# Substitutions in a minibinder against 4a-hydroxytetrahydrobiopterin dehydratase

The target was 4a-hydroxytetrahydrobiopterin dehydratase from Candidatus Adlerbacteria.

Target sequence: MSRMGLFYIGWTTDIGGQKICRIFEFNNFVEAVRFVNEIATITEEAWHHPDVHIFYNKVVLDLTTHDVSGVSEKDYILAGKIDEISK

Starting binder: MREFTILPRPPYSVLSRFEEDGRTVYLVQMITRLVDGSYPPPAFESEDESLAREVYRAFEEGEFDELARVLNRQGNVEMVRNEDGSYTLRIFD

The two are predicted to dock like this:
């Protein structure tokens, strides 16, 4: 069965199993950029960085562990920290 | 019914899979440029991997006439091209 919907979902794994992704939404561009700056701090501390895409008030984060060519526990740990910041 | 106007650029989407009640489900979350406001990204959900990949490719490649043809077969959505090149997307419950 196939359908269209409108909803936010938490972290999802891409079809190839290479990354986990989440879309975040903010009230405006300034708040989206603020969120990215907060993430920058924790990702430097962890030395593990997402790919970041900003589309106005939406931020898409992709997490992967390059040296294992896929998703690792590092990605899930960082995803949890990011979720706490987004609250 | 939700109705909104989308612009075909710049397109970005996320094709993912997850398990739900013992079934594998594929999801295409579409980041669209809106004229106004905000809403959750439109998402195509299907147990058919080939169909989800077709939707994903059509959206990523900007083939919105093809995307409309695929989506219009799904029964809960209408996607029509406007004279100015934008598209109207209507999603029904």

All structures and outcomes here were predicted by computer, not measured, and real binding may differ.

## Histidine 44 and threonine 45

We begin with histidine in place of Phe44 and threonine in place of Glu45, neighbors on a binder strand. Phe44 had rested against the target's Ser2 and Met4, and Glu45 had formed a salt bridge and backbone pairing with its Arg3.

The pair was predicted to be harmless but no improvement, so the starting design stayed. His44 still touched Met4, and Thr45 kept the pairing without the salt bridge, suggesting that the backbone mattered more than the charge.

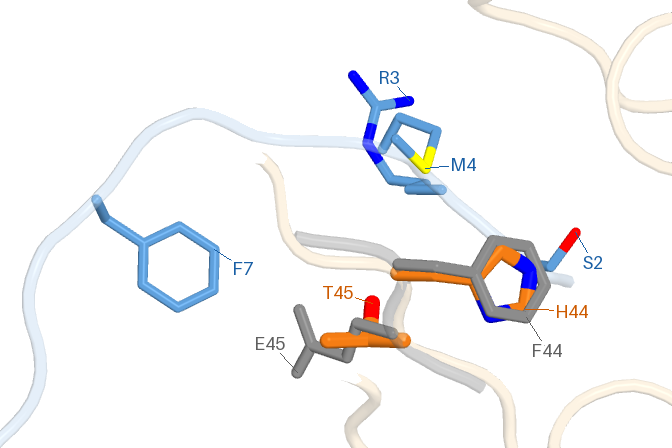
Histidine 44 and threonine 45 by Ser2, Arg3 and Met4, with old side chains gray, new ones orange and target residues blue. These views use one predicted model apiece and draw its polar contacts as dashes; a bond that most other predictions lack is treated as absent in the text.

## Phenylalanine 2 and isoleucine 16

This variant put phenylalanine in place of Arg2, which lay against the target's Leu6, and isoleucine in place of Ser16, which grazed target residues Thr12 through Ile15.

Predicted binding was far weaker. No reliable pose emerged, leaving the cause unknown.

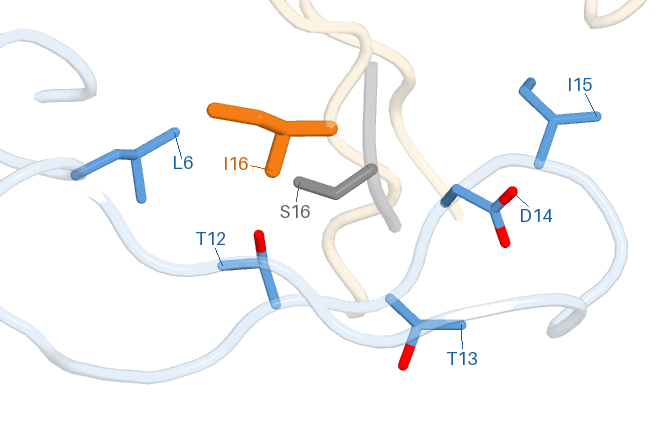
Isoleucine 16 near the target's Thr12 through Ile15.

## Isoleucine 14 and leucine 46

Next came isoleucine in place of Val14, which touched the target's Cys21, and leucine in place of Ser46, which hydrogen-bonded to its Ser2.

These were expected to hurt, and the binder's placement became uncertain. The first variant had lost that hydrogen bond harmlessly, so added bulk seemed the likelier problem.

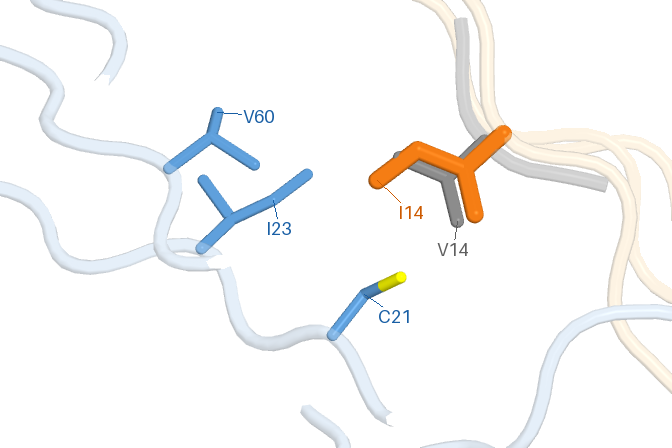
Isoleucine 14 near the target's Cys21, Ile23 and Val60.

## Isoleucine 41 and tyrosine 46

Here the binder had isoleucine in place of Pro41, a loop residue nestled against the target's Tyr8 and Ile23, and tyrosine in place of Ser46, the partner of its Ser2.

Computed binding went down sharply, without a dependable pose. Losing proline's rigidity or crowding position 46 could have been responsible.

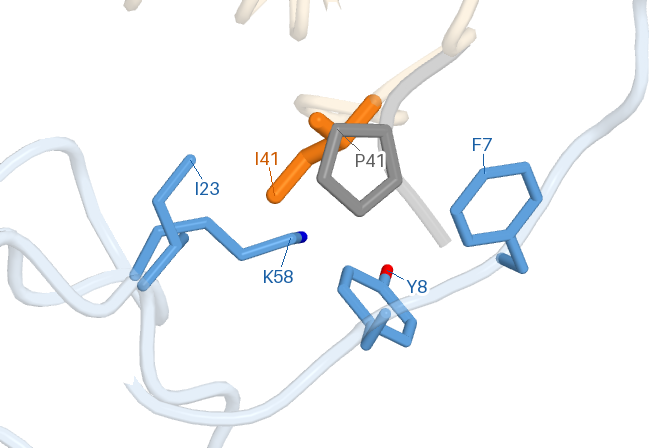
Isoleucine 41 near the target's Phe7, Tyr8 and Ile23.

## Glycine 27 and phenylalanine 53

Glycine in place of Leu27 came with phenylalanine in place of Arg53. From a strand, Leu27 had reached the target's Phe7 and Ile9; from a helix, Arg53 had reached its Ile15.

The combination was predicted to be very harmful, and the complex could not be modelled with confidence. Glycine offers no side chain and tends to destabilize strands, which may have contributed.

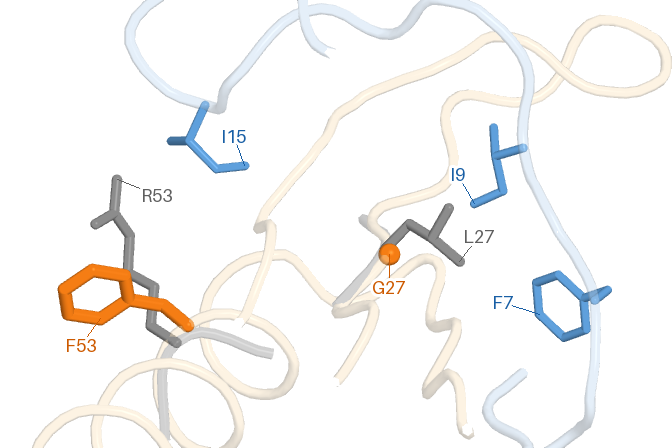
Glycine 27 and phenylalanine 53 with the target's Phe7, Ile9 and Ile15.

## Methionine 46 and valine 49

This variant carried methionine in place of Ser46, beside the target's Ser2, and valine in place of Glu49, a helix residue touching its Ile15.

Predicted binding was much weaker, with no trustworthy pose. Leucine, tyrosine and methionine at 46 had all accompanied losses, hinting at limited room, although none was tested alone.

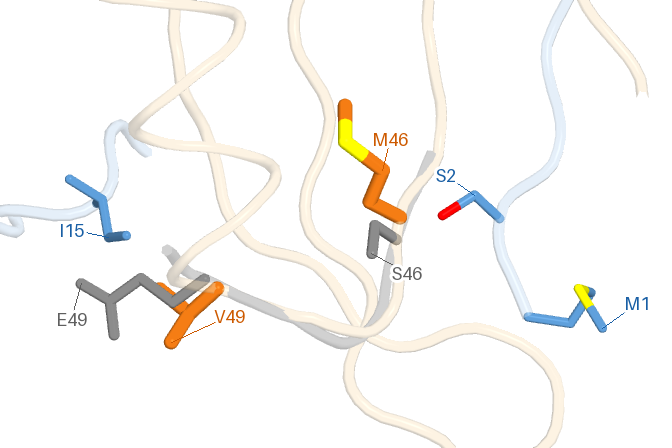
Methionine 46 and valine 49 with the target's Met1, Ser2 and Ile15.

## Histidine 16 and tryptophan 30

Now take histidine in place of Ser16, which skimmed the target's Thr12 loop, and tryptophan in place of Met30, a strand residue against its Met4.

The changes were predicted to diminish binding. His16 hydrogen-bonded to the target's Thr12 and Trp30 still met Met4, but the binder's Arg17 lost its packing against target Ile15. The larger rings may have displaced their neighbors.

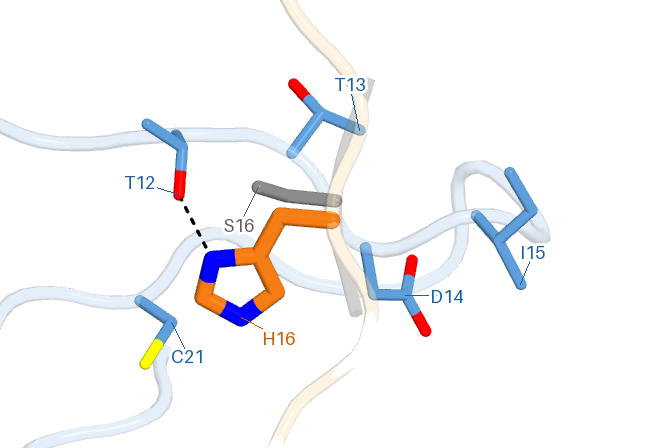
Histidine 16 with the target's Thr12, Thr13, Asp14 and Cys21.

## Glutamate 9 and glutamine 14

Then came glutamate in place of Arg9, a loop residue without lasting target contact, and glutamine in place of Val14, on the strand facing the target's Cys21.

Computed binding went up, and this became the best design so far. Gln14 kept Cys21, reached the target's Asp14 and hydrogen-bonded to its Lys19. A longer side chain plausibly suited this partly polar patch, though Glu9, still out of contact, could have helped through its charge.

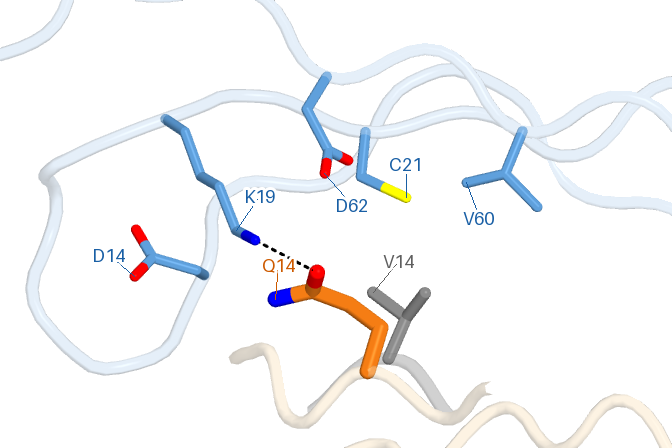
Glutamine 14 with the target's Asp14, Lys19 and Cys21.

## Lysine 2 and isoleucine 18

To that design were added lysine in place of Arg2, against the target's Leu6, and isoleucine in place of Phe18, a strand residue with no steady partner.

This was expected to help, and both substitutions were carried forward. Lys2 retained Leu6, Ile18 brushed the target's Ile9 and Thr12, and the binder's Ile31 gained target Val60. The fit may have settled, but neither substitution could be credited alone.

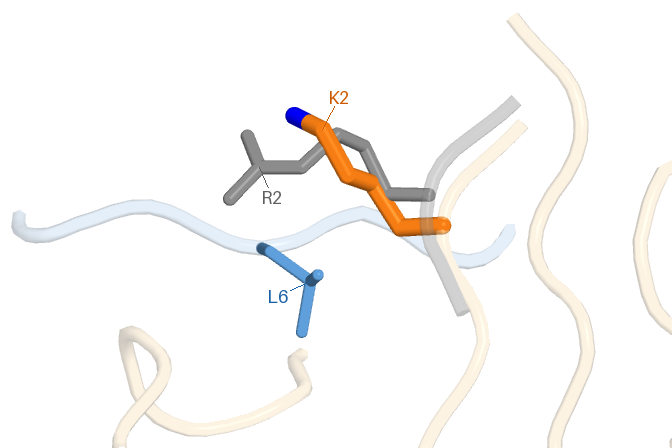
Lysine 2 beside the target's Leu6.

## Tyrosine 31 and tryptophan 44

This variant had tyrosine in place of Ile31, which sat against the target's Ile23, Phe55 and Val60, and tryptophan in place of Phe44, next to its Ser2 and Met4.

Predicted binding was far weaker. Both rings kept those partners, but the binder's Pro11 lost target Phe55 and its Tyr12 lost target Cys21. Extra bulk probably pushed the surrounding surfaces apart.

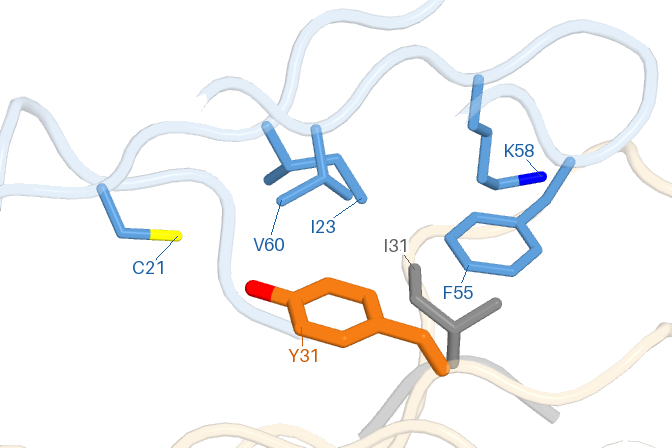
Tyrosine 31 with the target's Ile23, Phe55 and Val60.

## Glutamate 41 and valine 91

Next were glutamate in place of Pro41, by the target's Tyr8 and Ile23, and valine in place of Ile91, a strand residue covering its Met4 and Leu6.

They were expected to hurt badly. Glu41 gave up proline's partners and, although touching the target's Lys58, sat near its Glu25. The shorter Val91 lost Leu6. Charge repulsion and reduced hydrophobic packing were both plausible causes.

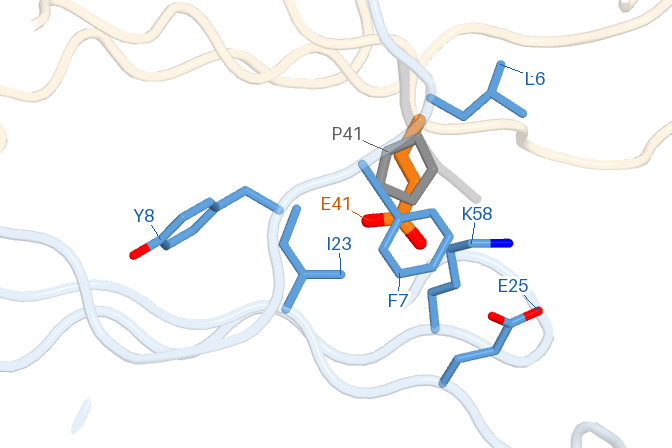
Glutamate 41 near the target's Ile23, Glu25 and Lys58.

## Histidine 38 and aspartate 71

Histidine in place of Ser38, which lightly touched the target's Glu25, Asn57 and Lys58, was paired with aspartate in place of Leu71, a helix residue against its Met4.

Computed binding dropped steeply, even though His38 hydrogen-bonded to the target's Glu25, Asn57 and Asn27. Asp71 pressed a charge against hydrophobic Met4, and the cost of shedding its water may have outweighed those bonds.

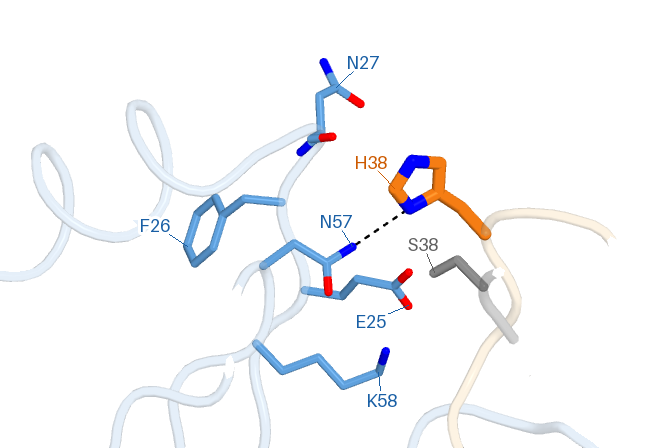
Histidine 38 with the target's Glu25, Asn27 and Asn57.

## Isoleucine 40 and tyrosine 92

Here we had isoleucine in place of Pro40, a strand residue against the target's Leu6, Phe7 and Tyr8, and tyrosine in place of Phe92, a loop residue grazing its Arg3.

The pair was predicted to boost binding and gave the new best design so far. Ile40 kept only Leu6, and Tyr92 had no steady contact. However, the binder's Ile18, Leu27 and Gln29 now gathered around target Tyr8. Isoleucine suits strands better than proline and may have allowed this repacking.

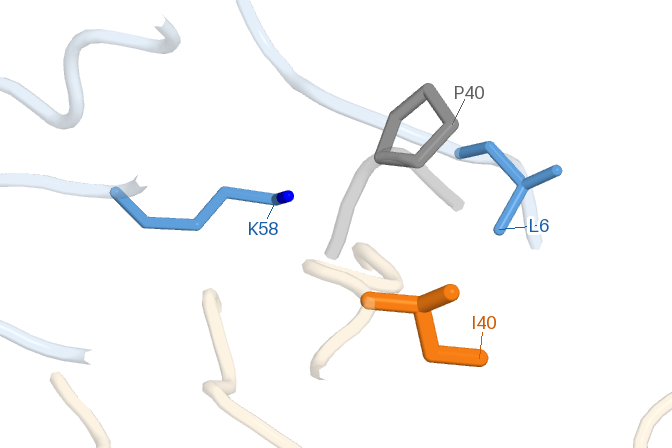
Isoleucine 40 near the target's Leu6 and Lys58, with the old binder laid onto the new pose.

## Isoleucine 25 and valine 51

This variant used isoleucine in place of Val25, a strand residue without steady target contact, and valine in place of Leu51, a helix residue just reaching the target's Ser2.

Predicted binding was essentially unchanged, and neither was kept. Both positions stayed peripheral, which probably explained their tolerance, although packing around target Tyr8 rearranged.

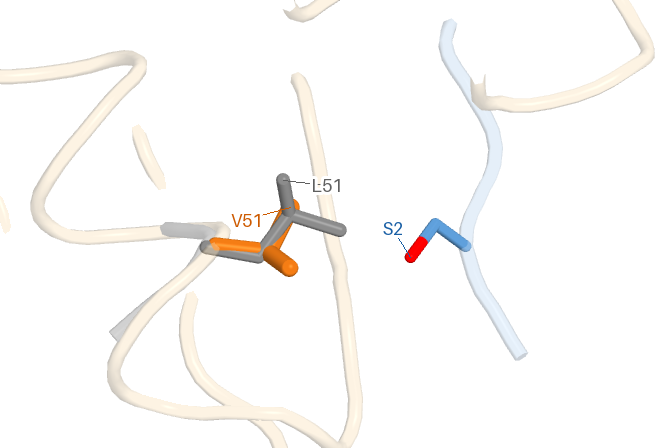
Valine 51 near the target's Ser2.

## Glutamine 39 and lysine 45

Then came glutamine in place of Tyr39, whose ring lay on the target's Phe55 and Tyr56, and lysine in place of Glu45, which by now held its Arg3 only through the backbone.

These were predicted to be severely harmful. Backbone bonds survived at both positions, but Gln39 lost Tyr56, and the binder's Tyr12 lost packing against target His53 and Asp62. The missing ring, or lysine's positive charge near Arg3, might have been to blame.

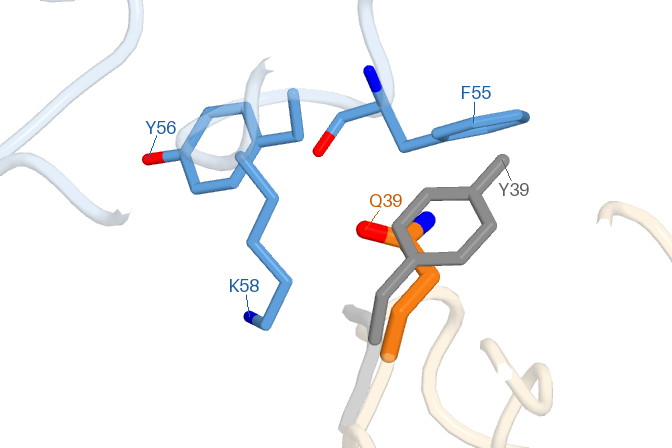
Glutamine 39 with the target's Phe55, Tyr56 and Lys58.

## Asparagine 44 and asparagine 74

This variant placed asparagine in place of Phe44, then against the target's Ser2 and Arg3, and in place of Gln74, a loop residue skimming its Ser2.

Computed binding held about level, so the best design so far stood. Both asparagines hydrogen-bonded to Ser2, Asn74 through a backbone contact, while the binder's Ser46 lost its bond there. Gains and losses seemed to cancel.

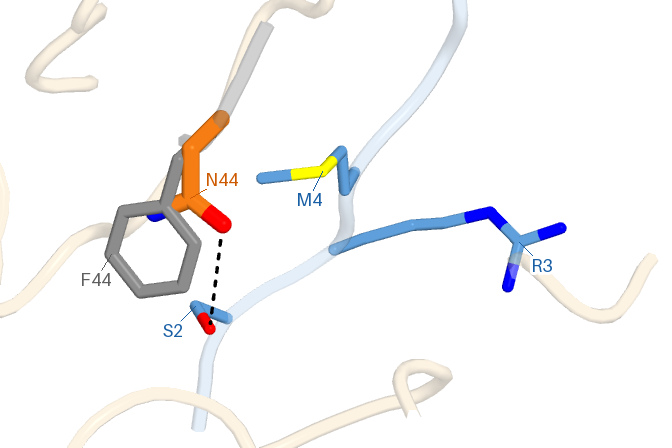
Asparagine 44 with the target's Ser2, Arg3 and Met4.

## Leucine 14 and arginine 29

Leucine in place of Gln14, which packed against the target's Asp14, Lys19 and Cys21, came with arginine in place of Gln29, which touched its Tyr8 and hydrogen-bonded to its Thr12.

The pair was predicted to be harmless, with no clear gain, and was not kept. Leu14 held the same partners, suggesting that reach mattered more than polarity. Arg29 retained Thr12 and traded Tyr8 for hydrogen bonds to the target's backbone at Ile9, Gly10 and Cys21.

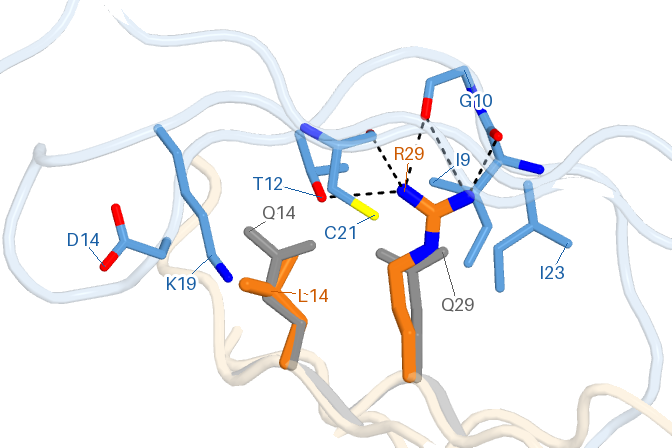
Leucine 14 and arginine 29 with the target's Ile9, Gly10, Thr12, Lys19 and Cys21.

## What the predictions favored

The best design overall carried Lys2, Glu9, Gln14, Ile18, Ile40 and Tyr92. Its predicted binding was far stronger than at the start, with a confidently modelled interface.

Final binder: MKEFTILPEPPYSQLSRIEEDGRTVYLVQMITRLVDGSYIPPAFESEDESLAREVYRAFEEGEFDELARVLNRQGNVEMVRNEDGSYTLRIYD

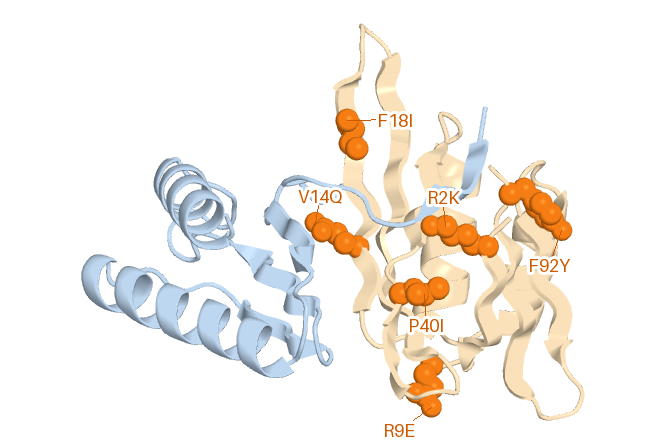
The final complex, with the target pale blue, the binder pale orange and side chains that differ from the start as orange spheres.

The predictions favored backbone pairing along two stretches: binder Leu15 and Arg17 with target Ile15 and Thr13, and binder Ala43, Glu45 and Glu47 with target Gly5, Arg3 and Met1. Hydrophobic side chains filled in around them. The target's Met4 took Met30, Leu71, Val77 and Ile91; its Leu6 took Phe4 and Ile40; and its Tyr8 took Ile18 and Leu27. The target's Phe55 and its neighbors held aliphatic Ile31 and aromatic Tyr12 and Tyr39, with Tyr12 also hydrogen-bonding to target Asp62.

On the binder, the predictions favored glutamine or leucine at 14, proline at 41 and small serines at 16 and 46, while 44 tolerated smaller polar residues. Since substitutions came in pairs, the warnings remained inferences: avoid bulkier rings at 30, 31 and 44, stripping down Leu27 or Tyr39, charge against the target's Met4, and like charges beside its Glu25 or Arg3.